Editing a nanobody against a DUF892 family protein

The starting design was a 119-residue nanobody lying across a helical, strongly acidic surface of a DUF892 family protein from Paenimyroides viscosum. Nothing was measured in a lab: all structures and outcomes came from a structure prediction model.

Target sequence: MEKNNSHSELEKFFLDALQDIYYAEGKIEESLAKIKQKATSEELQEAIEDHELVTKKQILRLEKVFKLLGEEAKKKKCDAIDGILKEVDEMVKSTKDGSMTRDVAIIIGSQKVEHYEIATYGGLVQIAITLGHEKVADLLETTLDEEEETDYLLTEIAEEHVNFEAAEE

Starting nanobody: EVQLVESGGGLVQPGGSLRLSCAASGFTIINFAMSWVRQAPGKGLEWVSYIGGRRGSTNYADSVKGRFTISRDNSKNTLYLQMNSLRAEDTASYYCARGFAASGLFRVWGQGTLVTVSS

A model of the two together, with the target as the first chain:
């Protein structure tokens, strides 16, 4: 099978959404680099450092997705992630430097980002399956799994000590 | 404390079977990607198998595909590796690990359990 030069409405939507999340991943990586400097709890610092590395791999994985589709890896401005990250930055700045309350803000902000990604990759995996892009779907599902695990890890860190410690401030 | 404890290794003949267990404590296993990784004597680490967190997707190294099955029992917080049709080259220390296999990042390891496949 050579290639399908005909793009359905769904294929055009899929490509647009991939370009949107490709932009978003770059912004998320930049945000993680800044936010890890502001965390106090060692567990949170480690989780953010790990997720920064994982995000760098996810960016490369998206570039592989574009290559498999025969498409140029272009970014499309994602207003949603720009807005989420702006609010995360504002929420964190509203807390005291070095406080566990700042760690609470970082966790809530980070989970908002994770849930944006979970929703996006969940949809894209299903679209990729529908369009018959099996290898692409596998790559996107790998990223979806990583984001879901990060979300759960952040919940554990909050529940097991960060929220309790913040409540004593 | 996060801990992983492997068990079930031993001496087995070629063509035999073993089931390895990895008891997890300090975290809920269903929510994290888990792997089996092995190290043959005098060799480096070789990733064997992965089970994804809540989705439970599985993946296997080509060298074990069709012979080994990764699974978990969430009520016992335990990871398993069913090893069938064992070969001499499967001789190794087997470790369970928590981490992102696709990113090569493992932060939590067990102590390992030795599997020897010998006539």
């Amino acid at each position: 099978m050579e290639k399908n030069n005909s793009h359905s409405e769904l294929e055009k939507f899929f490509l647009d959404a991939l370009q949107d999340i490709y932009y978003a991943e770059g912004k998320i990586e930049e945000s993680l680099a800044k936010i890890k400097q502001k965390a106090t709890s060692e567990e949170l610092q480690e989780a953010i450092e790990d997720h920064e590395l994982v995000t760098k791999k996810q960016i490369l994985r998206l570039e592989k997705v574009f290559k498999l589709l025969g498409e140029e890896a272009k970014k499309k401005k994602c207003d949603a992630i720009d807005g989420i990250l702006k609010e995360v930055d504002e929420m964190v700045k509203s807390t005291k430097d070095g406080s566990m309350t700042r760690d609470v803000a970082i966790i809530i902000g980070s989970q908002k980002v994770e849930h944006y990604e979970i929703a996006t990759y969940g949809g894209l995996v299903q679209i990729a399956i529908t369009l018959g892009h099996e290898k692409v779907a596998d790559l996107l599902e790998t990223t979806l799994d990583e984001e879901e695990e990060t979300d759960y890890l952040l919940t554990e860190i909050a529940e097991e000590h960060v929220n309790f410690e913040a409540a004593e401030e | 404390e996060v801990q992983l404890v492997e068990s079930g290794g031993g001496l087995v003949q070629p063509g035999g079977s073993l089931r390895l267990s990895c008891a997890a404590s300090g975290f809920t296993i269903i929510n994290f990607a888990m792997s089996w990784v092995r190290q043959a004597p005098g060799k480096g680490l070789e990733w064997v198998s992965y089970i994804g967190g809540r989705r439970g997707s599985t993946n296997y190294a080509d060298s074990v595909k069709g012979r080994f099955t990764i699974s978990r029992d969430n009520s016992k917080n335990t990871l398993y590796l069913q090893m069938n049709s064992l070969r001499a080259e499967d001789t190794a220390s087997y470790y369970c690990a928590r981490g992102f296999a696709a990113s090569g990042l493992f932060r939590v390891w067990g102590q390992g359990t030795l599997v020897t496949v010998s006539s």

Numbering runs sequentially along each chain, without an antibody scheme. In the nanobody's CDR1, Asn31 and Phe32 lay against target Tyr152, and the Ala33 backbone hydrogen-bonded to target Glu149. From CDR2, Arg55 and Ser57 reached target Asp145. CDR3 set Phe100, Ser103 and Leu105 around target Leu53 and Val54, with Arg107 beside target Glu46 and Asp50. This design was the first lead, and every edit was made to the nanobody.

The first step was Phe32Tyr, by the model's reckoning a weaker binder than the current lead. Phe32 had packed against target Glu149, Tyr152, Leu153 and Glu156. The added hydroxyl hydrogen-bonded to Glu156, but the ring left Tyr152, suggesting that the bond did not repay the lost aromatic packing.

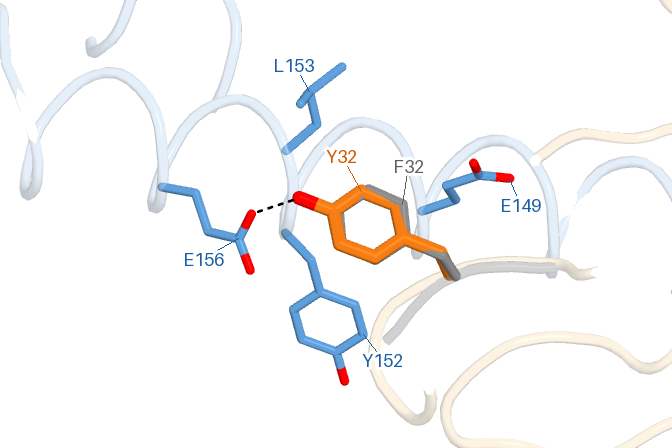
Phe32Tyr near target Glu149, Tyr152, Leu153 and Glu156, with the old side chain gray, the new one orange and target residues blue. In every panel, a dashed line is a polar contact in that particular model; a bond that most other predictions lack is treated as absent in the text.

Next came Asn31Asp/Phe32His, and the predicted outcome was a steep decline. The model could no longer place the nanobody reliably. An acid near an acidic surface and a more polar ring beside target Tyr152 and Leu153 were both plausible causes.

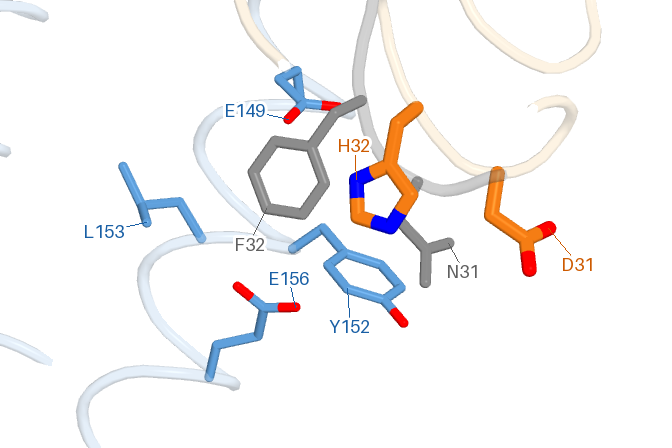
Asn31Asp/Phe32His near target Glu149, Tyr152, Leu153 and Glu156.

With Ser103Phe/Leu105Tyr, modelled binding weakened sharply, leaving no dependable pose. Ser103 had touched target Val54, and Leu105 had rested on target Asp50 and Leu53. The large rings may have crowded this patch, though neither was tested alone.

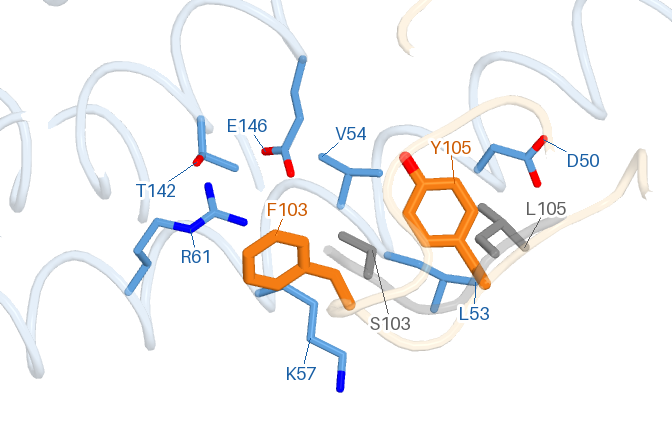
Ser103Phe/Leu105Tyr near target Asp50, Leu53, Val54 and Lys57.

The computed call for Ser57Gly/Leu105Met was a large loss, with an uncertain pose. Glycine removed the hydroxyl that had bonded to target Asp145, while methionine put a flexible, unbranched chain in place of the leucine on target Leu53. Either could have been responsible.

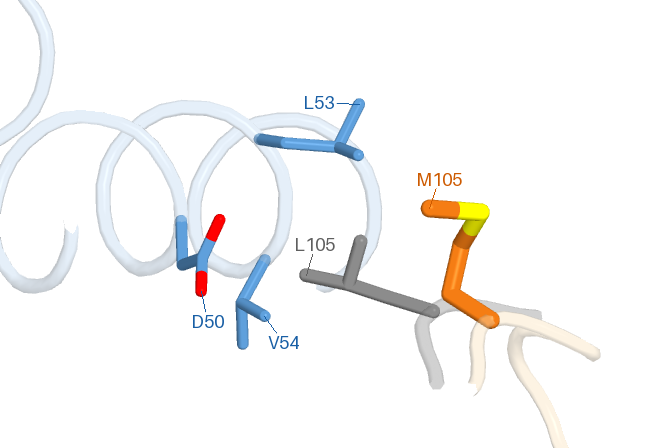
Leu105Met, laid onto the earlier design's pose, near target Asp50, Leu53 and Val54.

Computationally, the nanobody carrying Leu105Gln bound far less favorably than the current lead. No trustworthy pose emerged, but a polar amide would be a poor substitute for leucine's hydrocarbon against target Leu53, so the position probably needed a nonpolar group.

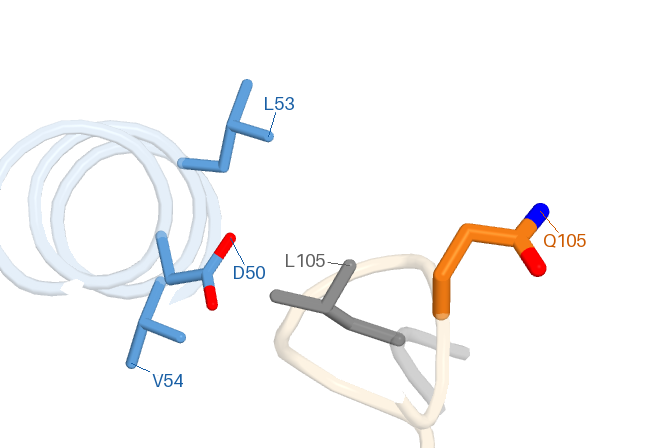
Leu105Gln near target Asp50, Leu53 and Val54.

The Ser57Thr variant was predicted to be a much weaker binder, and its placement was unresolved. Threonine retained a hydroxyl like the one serine had offered target Asp145, so the contacts did not explain the drop. Branching next to the backbone may have disturbed the loop.

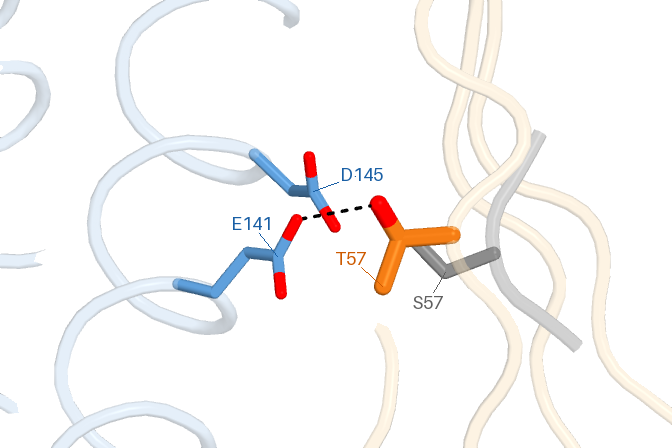
Ser57Thr near target Glu141 and Asp145.

The next edit, Phe32Lys, brought a severe decline in expected binding and no settled pose. Lysine might seem suited to target Glu149 and Glu156, but it gave up the flat ring that had covered Tyr152 and Leu153. Packing apparently mattered more here than charge.

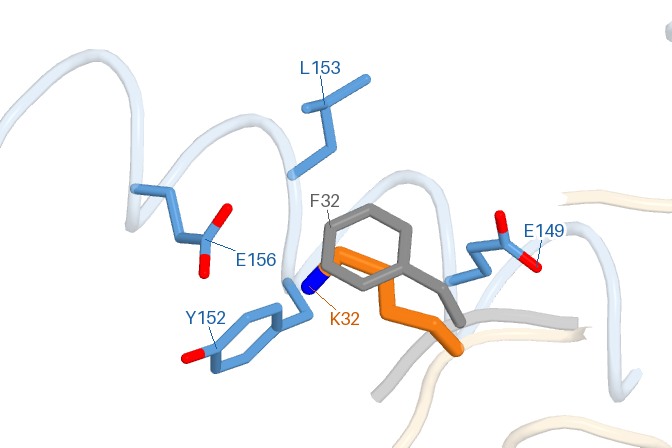
Phe32Lys, laid onto the earlier design's pose, near target Glu149, Tyr152, Leu153 and Glu156.

With Asn31Tyr/Ser103Glu, predicted binding weakened. Tyr31 stayed on target Tyr152, while Glu103 traded packing on target Val54 for a backbone hydrogen bond with target Lys57. The nanobody's Phe32 also lost target Glu156, and its Phe100 lost target Val54 and Glu149, so the pair seemed to loosen neighboring contacts.

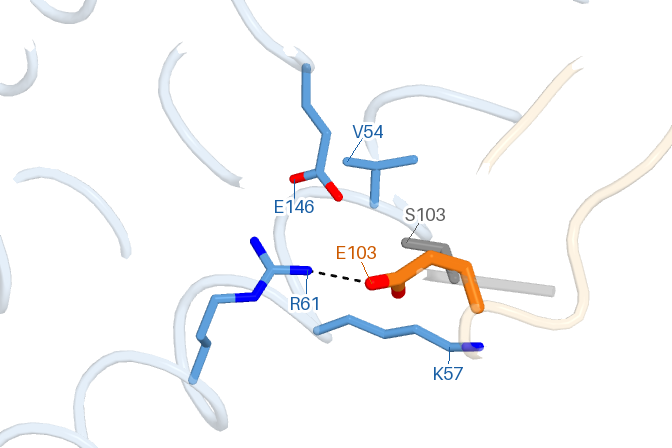
Ser103Glu near target Val54, Lys57, Arg61 and Glu146.

For Arg107Asn, the model's call was a heavy loss, without a credible pose. Arg107 had formed salt bridges with target Glu46 and Asp50. Short, neutral asparagine offered neither the reach nor the charge, which likely removed an anchor.

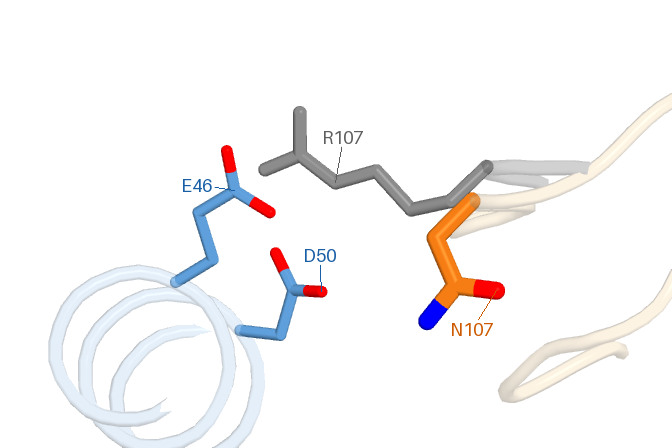
Arg107Asn near target Glu46 and Asp50.

The nanobody carrying Arg55Trp/Phe100Gln compared very poorly with the current lead in the computation, and could not be positioned with confidence. The pair removed both the arginine's salt bridges to target Asp145 and Glu148 and the ring lying on target Val54, Glu146 and Glu149. Their separate costs remained unknown.

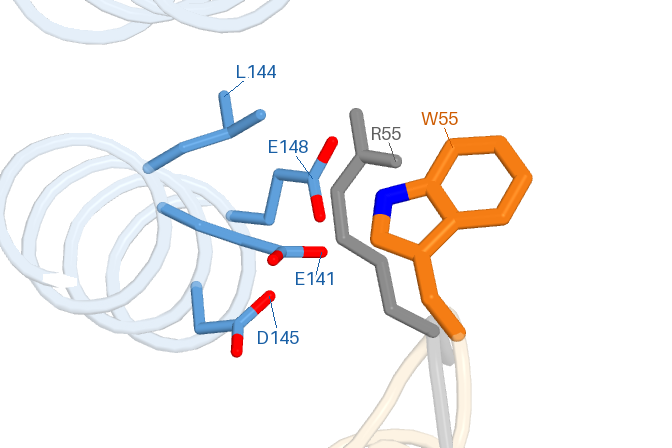
Arg55Trp, laid onto the earlier design's pose, near target Glu141, Leu144, Asp145 and Glu148.

By the model's estimate, the Leu105Ile variant was a stronger binder, and it became the current lead. Isoleucine packed on target Asp50 and Leu53 as leucine had, while the nanobody's Arg98 gained a salt bridge to target Glu156. Moving the branch while staying nonpolar may have subtly reseated CDR3.

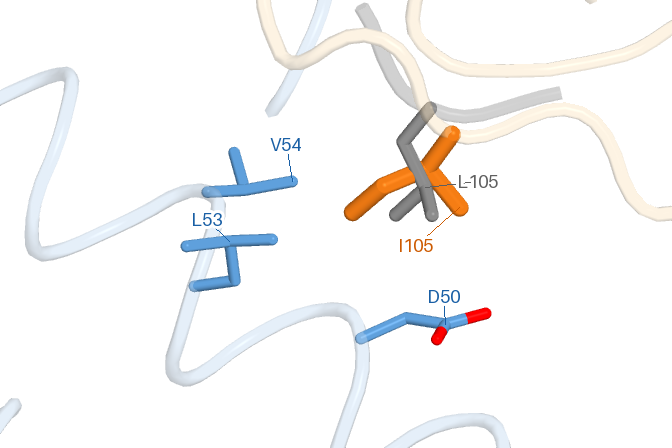
Leu105Ile near target Asp50, Leu53 and Val54.

The following step, Phe100Tyr/Ser103Gly, produced a predicted decline. Tyr100 kept target Val54, reached Asp50 and hydrogen-bonded to Thr150, but left Glu146 and Glu149. Gly103 merely grazed target Lys57, where serine had also brushed Val54 and Glu146. The new bond apparently did not offset the pair's other effects.

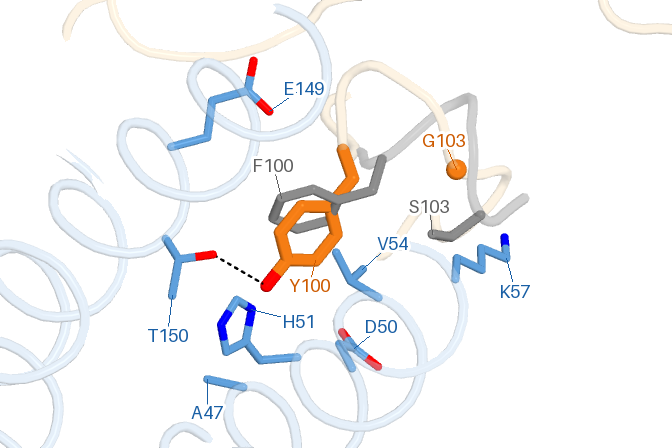
Phe100Tyr/Ser103Gly near target Asp50, Val54, Lys57, Glu149 and Thr150.

With Ala102Ser, modelled binding held steady, and the edit was not kept. Alanine had only skimmed target Arg61, Thr142 and Glu146, whereas serine hydrogen-bonded to Arg61 and Glu146. Such bonds replace bonds to water, which may explain the even result.

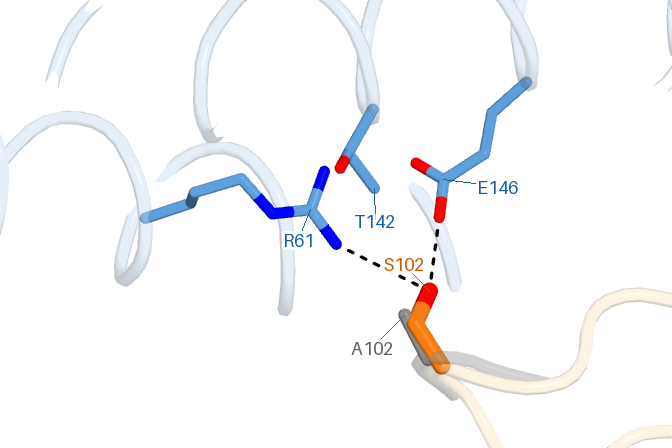
Ala102Ser near target Arg61, Thr142 and Glu146.

Phe32Tyr was then tried on the lead containing Ile105, and the computed call was a loss. Tyrosine again bonded to target Glu156, this time keeping Tyr152 but leaving Leu153. In both backgrounds, the hydrogen bond came with a loss of hydrophobic packing.

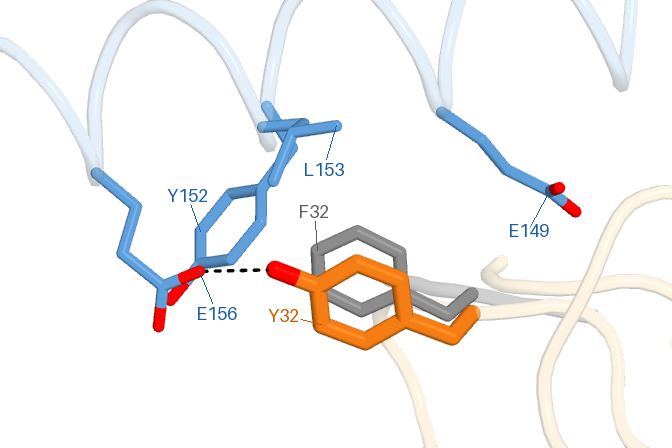
Phe32Tyr near target Glu149, Tyr152, Leu153 and Glu156.

Computationally, the nanobody carrying Ser57Arg bound comparably to the current lead, which stayed in place. Serine by now made only glancing contact with target Asp145. Arginine formed salt bridges with target Asp138 and Asp145 and lay along Glu141, but immobilizing and desolvating a long, charged chain may have offset the benefit.

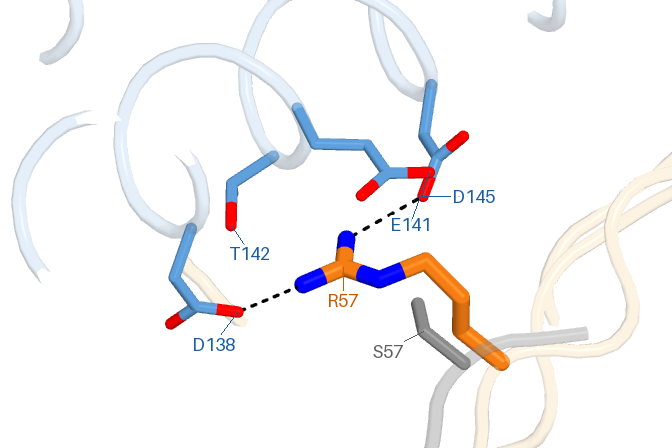
Ser57Arg near target Asp138, Glu141, Thr142 and Asp145.

The Ser57Arg/Ser103Val variant was predicted to bind more strongly, and both edits entered the current lead. Val103 packed on target Val54 and Lys57, which serine had only brushed. Arg57 formed salt bridges with target Asp138, Glu141 and Asp145 and hydrogen-bonded to Thr142 and the Asp138 backbone. Since arginine alone had made no difference, valine seemed to tip the balance, through its own packing or by helping arginine settle.

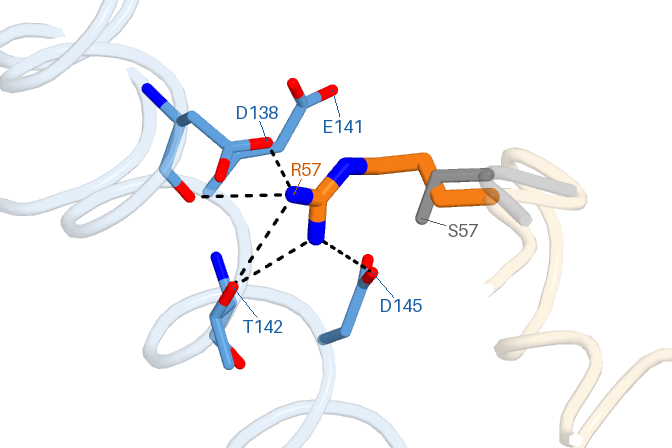
Ser57Arg near target Asp138, Glu141, Thr142 and Asp145.

Asn31Glu/Arg55Asn came next, and expected binding fell steeply, with no reliable pose. Asn31 had rested on target Tyr152, while Arg55 had packed on target Leu144 and paired with Glu141, Asp145 and Glu148. Adding an acid and removing a base probably worsened the charge match, though neither edit was isolated.

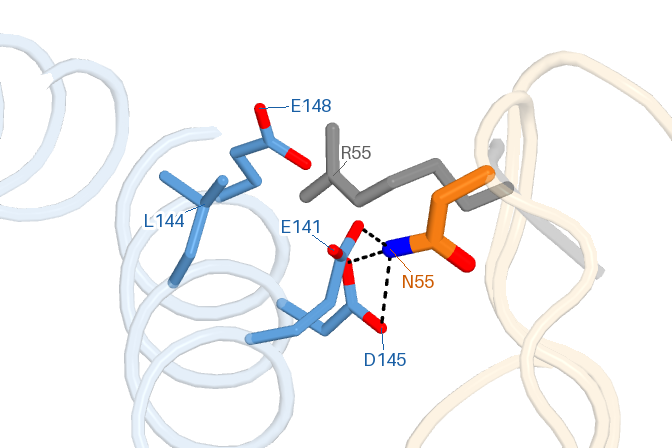
Arg55Asn near target Glu141, Leu144, Asp145 and Glu148.

With Ile30Ser/Ala33Gly, predicted binding improved, and the pair was carried forward. Position 30 had no persistent target contact before or after, and Gly33 kept alanine's backbone hydrogen bond to target Glu149. The contacts therefore did not explain the gain, although smaller side chains may have let CDR1 sit more comfortably.

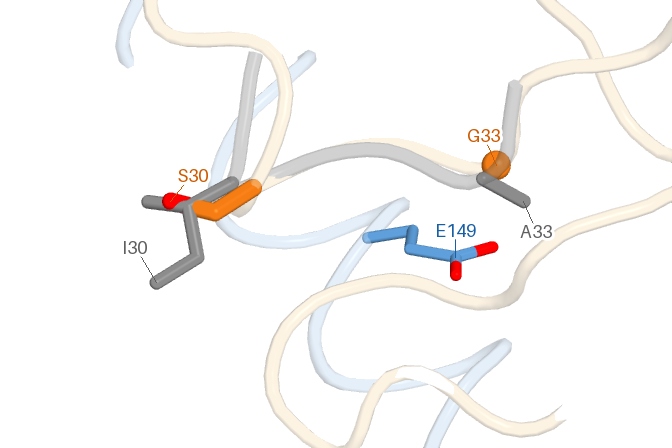
Ile30Ser/Ala33Gly near target Glu149.

The best design overall carried Ile30Ser/Ala33Gly/Ser57Arg/Ser103Val/Leu105Ile. It was predicted to bind far better than the starting design, with a confidently modelled interface.

Final nanobody: EVQLVESGGGLVQPGGSLRLSCAASGFTISNFGMSWVRQAPGKGLEWVSYIGGRRGRTNYADSVKGRFTISRDNSKNTLYLQMNSLRAEDTASYYCARGFAAVGIFRVWGQGTLVTVSS

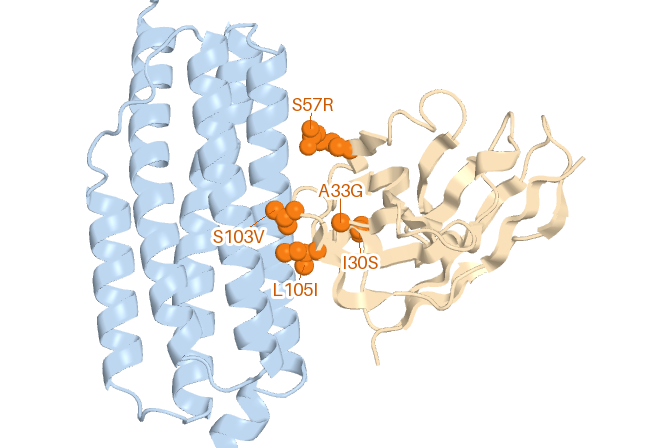
The whole final complex, with the target pale blue, the nanobody pale orange and side chains that differ from the start as orange spheres.

The predictions favored a binder that met this target's acids with arginines and its hydrophobic patches with closely fitting nonpolar groups. Nanobody Arg107 served target Glu46 and Asp50, Arg55 and Arg57 served the stretch from target Asp138 to Glu148, and Arg98 reached target Glu156. Target Glu149 took hydrogen bonds from the nanobody's Tyr50 and the backbones of its Gly33 and Gly53. For packing, the model preferred phenylalanine at 32 against target Tyr152 and Leu153, and compact, branched side chains, Val103 and Ile105, against target Val54 and Leu53. Phe100 and Asn31 also stayed, though their replacements were tested only in pairs.

The predictions argued against polar substitutes at nanobody positions 32 and 105, threonine at 57 and losing Arg107. Less directly, they disfavored removing Arg55, adding acids at 31 or 103, and placing large rings at 103 and 105 together. They gave no reason to trade established packing for an extra hydrogen bond.